User: The target is a mechanosensitive ion channel family protein from Rickettsia.
Target sequence: MRIGEVEGTVEKITISVVTIRNFDQSISTIPTSSVLSSNVINYKGVDETGARRVKREFNINMATINFCDSTILTNLKKSPYLSKDVINKITLDKDEKDLTNIKIFKLYVQEYLKNNPAIYTEGFTFLVRQLQPTVNGLPIEIYIFVKETSLIGYEKVQADIFEHIISVLPEFKLKIF
Starting binder: SRDRRLRIRRMREDDGTVIITLTSGEYSAYVEIEDGEIRFFDNDQNEVPFPGLSPQEAFVETIDRLYALN

Predicted structure:
């Protein structure tokens, strides 16, 4: 069961306290150390049980990370393997002297997942995040919630997502480590 | 006009992992507390190590950087 412990508008924040205006307009003052602790603090709601978490990473070979050349955006737009709607959205207004293939890949994955109706994009954590590098490469972690709660359906959604993401890496000139 | 006020949401997952979402306007930052480790993530969802800062200092710095995006 996911638990919403704190939610509201921050009125004040320091290294010692966080002052929050709750939805009911009351004011809570919470030690900053308590906000950053693993301990249970205030209950403001009980989260719904109609979702399964996907928290899974894959490692990019860092030797394949490079700045994009002038042809990459054109090639991405013409690829038969990439979602056209996603590519068009993430390449709109990109003046990309400093664009890297890893950055545009992460933008693609993020938007690709947002367009999947089986994935929650509001009310649940939705992250395509880069972790600290290791000897095994650059970890990219998918942290999302899938609407399908059956085990078989959950596994299928997860498999379809990761098969696509791994398969399109070459379009971005990236390799798994 | 968009709401630039800082919103905070602290959620506890089934395995005890805590995710804090910080939102100002269209920008967000995140804090994850898992197995006694506190990790900070910027608006691009990249982990930021903040060497030499306490967790409280890193938290305030995360928020200051989030405000600066507006």
């Amino acid at each position: 069961m996911r638990i919403g412990e704190v939610e509201g508008t921050v009125e004040k924040i320091t290294i010692s306290v966080v002052t929050i205006r709750n939805f009911d307009q009351s004011i809570s003052t919470i030690p900053t150390s308590s906000v950053l602790s693993s301990n249970v603090i205030n209950y403001k709601g009980v989260d719904e049980t109609g979702a399964r978490r996907v928290k899974r990473e894959f490692n990019i070979n860092m030797a394949t990370i490079n700045f994009c050349d002038s042809t990459i955006l054109t090639n991405l737009k013409k690829s038969p393997y990439l979602s056209k709607d996603v590519i068009n959205k993430i390449t709109l207004d990109k003046d990309e002297k400093d664009l890297t293939n890893i950055k545009i890949f992460k933008l693609y994955v993020q938007e690709y997942l947002k367009n999947n109706p089986a994935i929650y994009t509001e009310g649940f954590t939705f992250l395509v995040r880069q972790l600290q590098p290791t000897v095994n490469g650059l970890p990219i972690e998918i942290y999302i919630f899938v609407k399908e709660t059956s085990l078989i359906g959950y596994e299928k959604v997860q498999a379809d997502i990761f098969e696509h993401i791994i398969s399109v890496l070459p379009e971005f000139k990236l390799k798994i480590f | 006009s968009r709401d630039r006020r800082l919103r905070i949401r602290r959620m506890r997952e089934d395995d005890g992992t805590v995710i804090i979402t910080l939102t100002s306007g269209e920008y967000s930052a995140y804090v994850e507390i898992e197995d006694g480790e506190i990790r900070f993530f910027d608006n691009d969802q990249n982990e930021v190590p903040f060497p030499g800062l306490s967790p409280q200092e890193a938290f305030v710095e995360t928020i200051d950087r989030l405000y600066a995006l507006n």

Advisor: All structures and binding outcomes here come from computed models, not measurements.

User: If p.Ile8Arg + p.Ile19Met + p.Glu32Lys goes into the binder, is the modelled complex more or less stable?

Advisor: Far less stable, with no reliable placement of the binder. Binder Ile8, on strand 1, originally touches target Val10 and Ile20, a poor setting for a charge. Lys32 also reverses a charge that paired with target Lys55 and Arg129, while Met19 replaces a contact with target Tyr143. The effects cannot be separated.

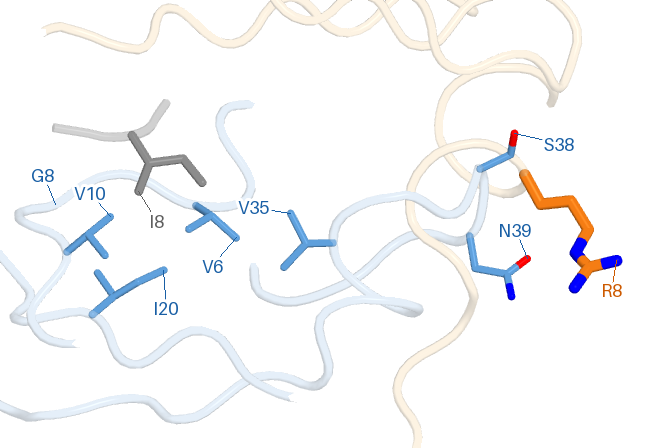
p.Ile8Arg overlaid on the earlier pose near target Val10 and Ile20, with the old side chain gray, the new one orange and target residues blue. Dashes in these pictures mark polar contacts in a single prediction; the text counts only contacts that most of the models share.

User: What does p.Glu32Gln do to predicted binding?

Advisor: Nothing notable, so the baseline stays. This strand 3 position trades salt bridges with target Lys55 and Arg129 for a hydrogen bond to Arg129. Its negative charge appears dispensable.

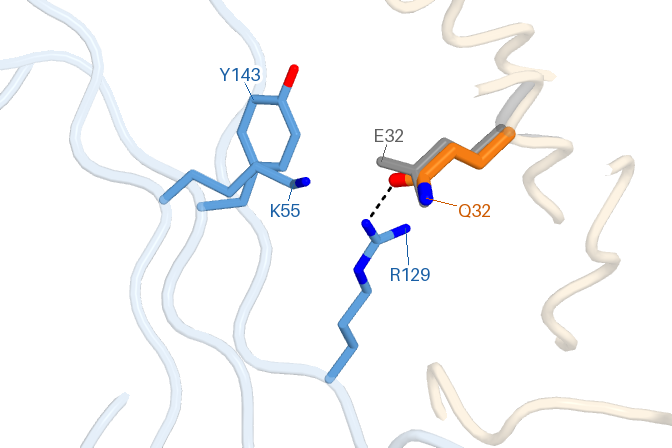
p.Glu32Gln with target Lys55, Arg129 and Tyr143.

User: Is predicted binding preserved, improved or reduced following p.Glu32Asp + p.Ile33Leu?

Advisor: Greatly reduced, and the binder's position becomes uncertain. Asp32 keeps the charge with less reach. Leu33 reshapes a side chain that nestled against target Leu36, Ser37 and Ser38. Since position 32 tolerates glutamine, Leu33 is a suspect, but it is not tested alone.

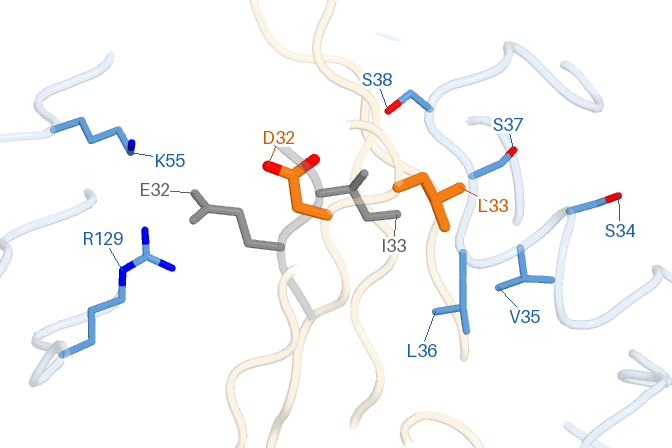
p.Ile33Leu and p.Glu32Asp overlaid on the earlier pose, with target Leu36, Ser37, Lys55 and Arg129.

User: Tell me if p.Glu13Asp + p.Phe41Met + p.Phe59Tyr compromises binding in the model.

Advisor: It does, leaving no dependable pose. In the baseline, binder Glu13 pairs with target Arg2, binder Phe41 lies against target Arg129 and Leu131, and Phe59, on the binder's helix, meets target Ile13, Thr32 and Leu36. The shorter acid, lost ring or added hydroxyl could each contribute.

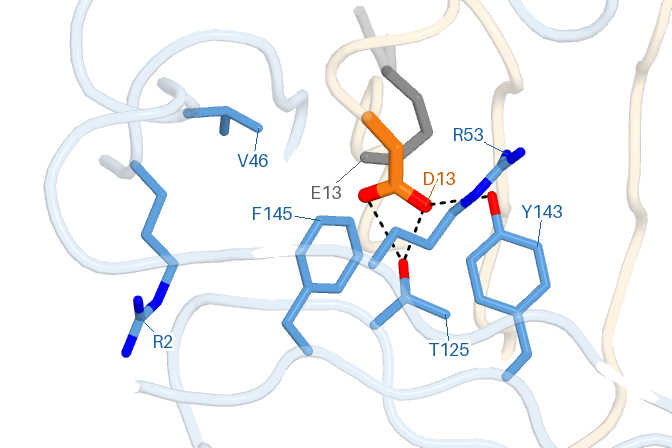
p.Glu13Asp with target Arg2, Arg53 and Phe145.

User: Which direction does predicted binding move with p.Ile8Tyr + p.Arg10Leu + p.Thr17Phe?

Advisor: Sharply downward, with no trustworthy pose. Binder Arg10, on strand 1, forms a salt bridge with target Glu5 and hydrogen bonds to the backbone of target Val35, Ser37 and Asn39. Leucine's side chain can do neither. Tyr8 may also crowd its site, whereas binder Thr17 only grazed the target.

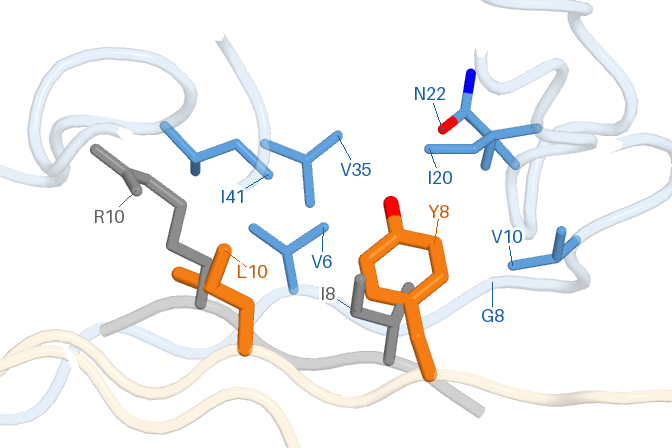
p.Arg10Leu and p.Ile8Tyr with target Val6, Val10, Ile20 and Ile41.

User: Is the p.Ile20Val variant predicted to bind more tightly than the baseline?

Advisor: No, about as tightly, and it is not kept. The smaller side chain on binder strand 2 still reaches target Val35, which apparently suffices, though binder Ile33 loses touch with target Ser37.

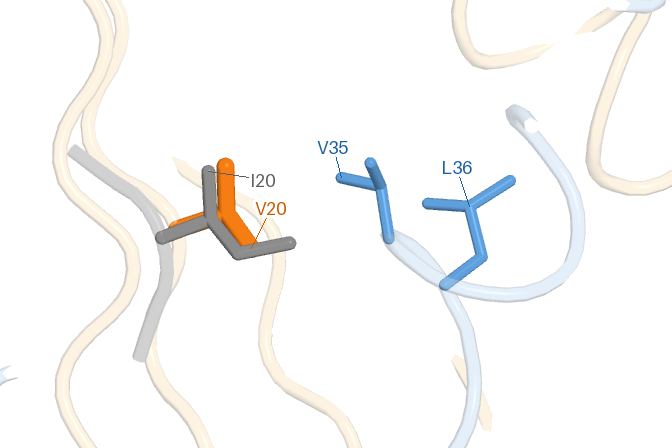
p.Ile20Val with target Val35 and Leu36.

User: With p.Glu32Tyr, is the modelled complex more or less stable?

Advisor: About equally stable, so the baseline stands. The salt bridges disappear and the ring rests against target Arg129 and Tyr143. That contact may compensate, or the bridges may contribute little.

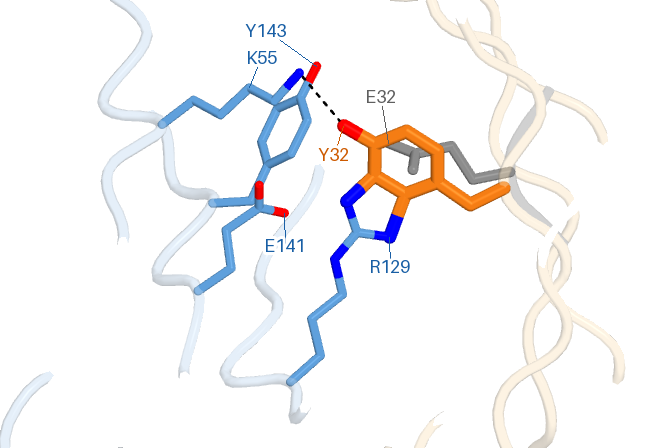
p.Glu32Tyr with target Lys55, Arg129 and Tyr143.

User: What does p.Ile8His do to predicted binding?

Advisor: It weakens it severely, and the model cannot place the binder with confidence. This single swap puts a polar ring where isoleucine met target Val10 and Ile20. The site probably wants an aliphatic side chain, which also fits the arginine and tyrosine variants.

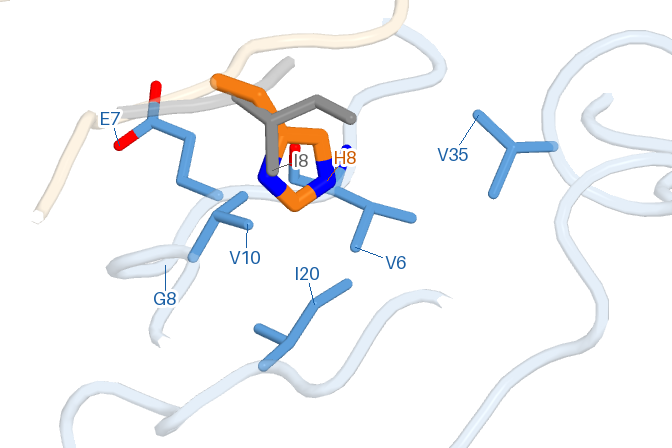
p.Ile8His with target Val6, Val10 and Ile20.

User: Does p.Ile8Leu + p.Ile19Met preserve, improve or reduce predicted binding?

Advisor: It improves it, and this variant becomes the baseline. Leu8 keeps the backbone hydrogen bond with target Gly8 and the contact with Val10, while exchanging target Ile20 for Val6. Met19, on strand 2, touches target Tyr143 as isoleucine did, and binder Gln45 gains a hydrogen bond to target Gln110. Both swaps keep hydrophobic character, but neither can take sole credit.

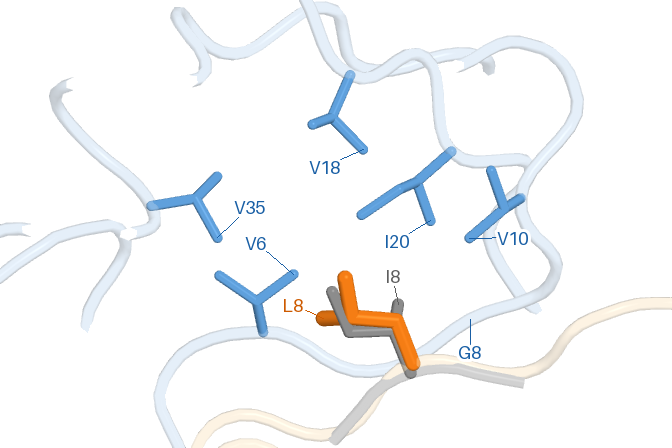
p.Ile8Leu with target Val6, Gly8, Val10 and Ile20.

User: Tell me whether p.Arg7Lys + p.Glu13Asn compromises modelled binding.

Advisor: Yes, it does. Both sit on binder strand 1. Lys7 loses the salt bridge to target Glu7 and only brushes Gly8 and Thr9. Asn13 gives up the bridge to target Arg2, turning to Arg53 and Tyr143. Binder Arg10 also loses its hold on target Glu5, so the cost may be spread along the strand.

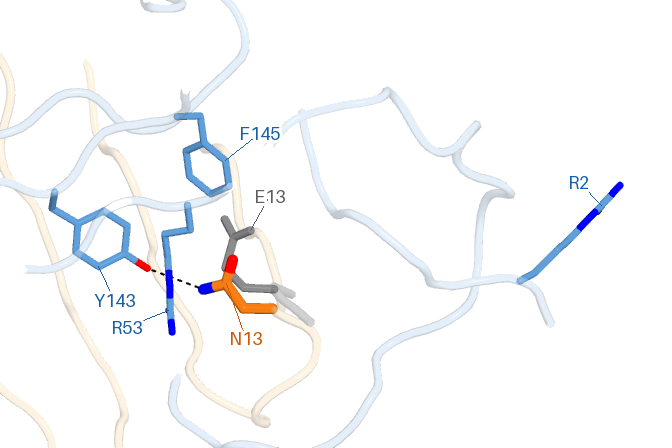
p.Glu13Asn with target Arg2, Arg53 and Tyr143.

User: Which way does predicted binding move with p.Glu47Lys?

Advisor: Downward. Glu47, in a binder loop, hydrogen bonds with target Gln130 and Gln132 and touches Leu131. Lysine holds no lasting contact, suggesting that the charge reversal unsettles this edge of the interface.

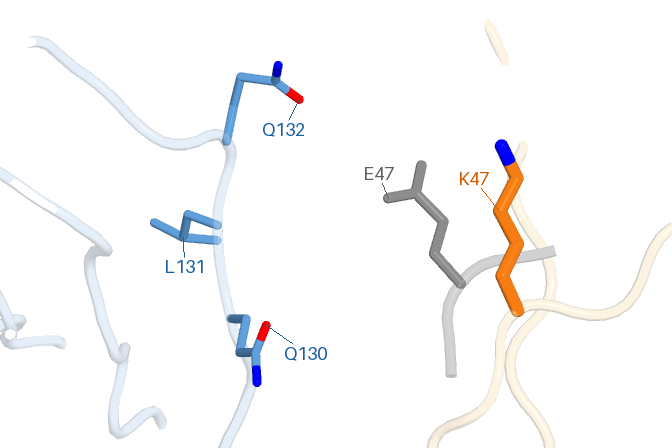
p.Glu47Lys with target Gln130, Leu131 and Gln132.

User: Does the p.Phe59Tyr variant bind more tightly than the baseline in the model?

Advisor: No, far less tightly, with no reliable pose. The only addition is a hydroxyl, which probably lacks room or a partner among target Ile13, Thr32 and Leu36. This swap could also account for the loss in the earlier triple variant containing it.

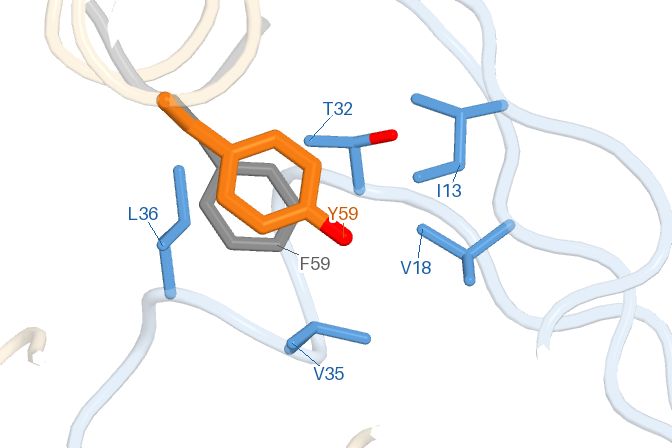
p.Phe59Tyr with target Ile13, Thr32 and Leu36.

User: If p.Arg7His goes in, is the modelled complex more or less stable?

Advisor: More stable, making this the new baseline. His7 replaces the salt bridge to target Glu7 with a hydrogen bond and lies against Glu7 and Gly8. Nearby, binder Leu8 reaches target Ile20, and binder Arg9 and Met11 engage target Glu48. Since Lys7 kept the charge yet lost Glu7, close fit seems to matter more than charge here.

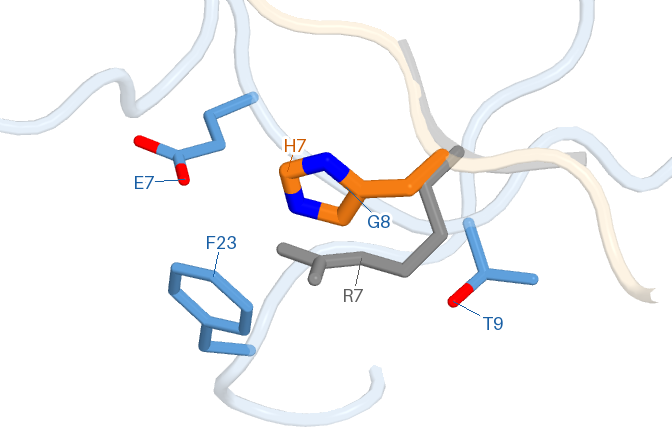
p.Arg7His with target Glu7, Gly8 and Thr9.

User: What does p.Pro55Lys + p.Gln56Glu + p.Val60Leu do to predicted binding?

Advisor: It strengthens it, and all three helix swaps join the baseline. Binder Lys55 rests on target Leu36, which proline hardly reached. Glu56 keeps the contacts with target Ile15 and Thr32, and Leu60 adds target Ile13 to Thr14 and Ile15. Fuller coverage of this hydrophobic patch is a plausible reason, though no swap is isolated.

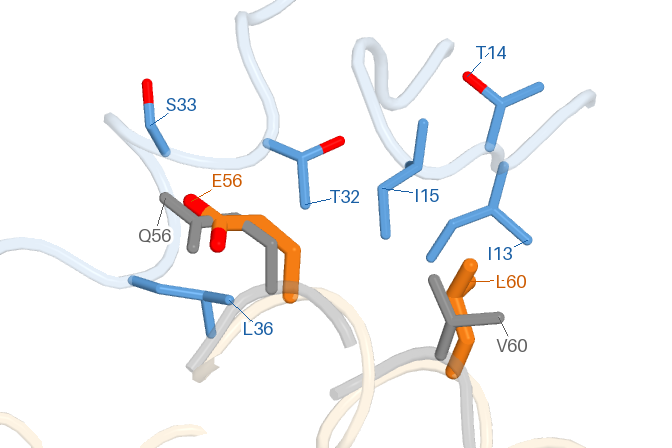
p.Gln56Glu and p.Val60Leu with target Ile13, Thr14, Ile15 and Thr32.

User: Is predicted binding preserved, improved or reduced after p.Tyr30Ile + p.Glu56Val + p.Leu60Phe?

Advisor: Heavily reduced, and the pose becomes uncertain. Ile30 removes the strand 3 ring that touched target Leu127. On the helix, Val56 is shorter and less helix-friendly, and Phe60 may be too bulky against target Ile13 and Ile15. Any of them could be responsible.

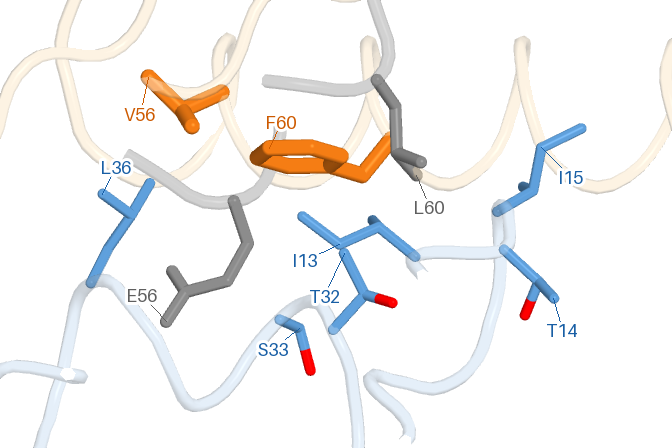
p.Leu60Phe and p.Glu56Val with target Ile13, Ile15 and Thr32.

User: Tell me if p.Asp15Asn + p.Glu32Phe + p.Ile38Leu compromises predicted binding.

Advisor: Yes, so the baseline is unchanged. Asn15, in a binder loop, loses the salt bridge to target Arg53, and Phe32 loses the one to Arg129. Neither finds a steady replacement, while Leu38 still touches target Leu36. Position 32 has tolerated neutral residues, which points toward Asn15, but Phe32 also lacks the contacts that glutamine and tyrosine made.

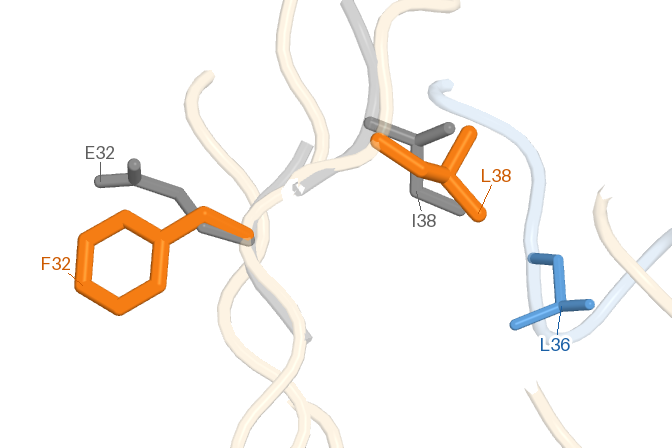
p.Glu32Phe and p.Ile38Leu near target Leu36, with the old binder overlaid on the new pose.

User: Which design comes out best overall?

Advisor: The one carrying p.Arg7His + p.Ile8Leu + p.Ile19Met + p.Pro55Lys + p.Gln56Glu + p.Val60Leu. It is predicted to bind far better than the starting binder, with a confidently modelled interface.
Its sequence: SRDRRLHLRRMREDDGTVMITLTSGEYSAYVEIEDGEIRFFDNDQNEVPFPGLSKEEAFLETIDRLYALN

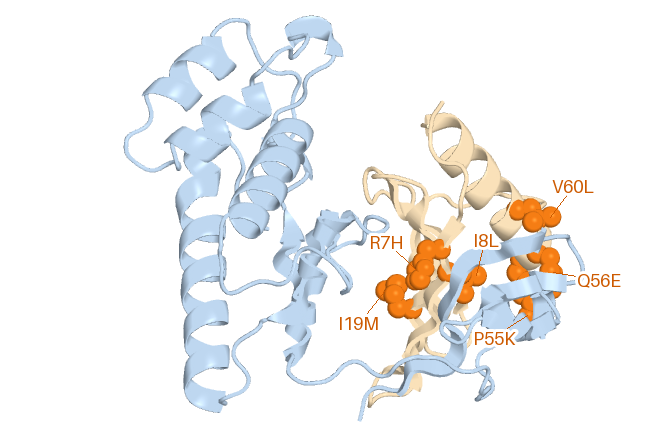
The whole final complex, with the target pale blue, the binder pale orange and side chains that differ from the start as orange spheres.

User: What does this target want from a binder?

Advisor: The predictions favor a first strand that pairs backbone to backbone with the target between Ile3 and Val10. On that binder strand, they favor histidine at 7 and an aliphatic residue such as leucine at 8. Arg10 and Arg12, untested individually, both pair with target Glu5 and bond to the backbone around Asn39. Acids at binder 13 and 15 complement target Arg2 and Arg53.

They also favor hydrophobic coverage of target Ile13, Ile15 and Leu36, supplied by binder Phe59, Leu60, Ile33 and Ile38. Binder position 32 accepts glutamate, glutamine or tyrosine, and position 20 accepts isoleucine or valine.

The clearest swaps to avoid are histidine at 8, tyrosine at 59 and lysine at 47, each predicted to weaken binding on its own. Arginine or tyrosine at 8, leucine at 10 or 33 and phenylalanine at 60 also warrant caution, though that evidence comes only from combined swaps.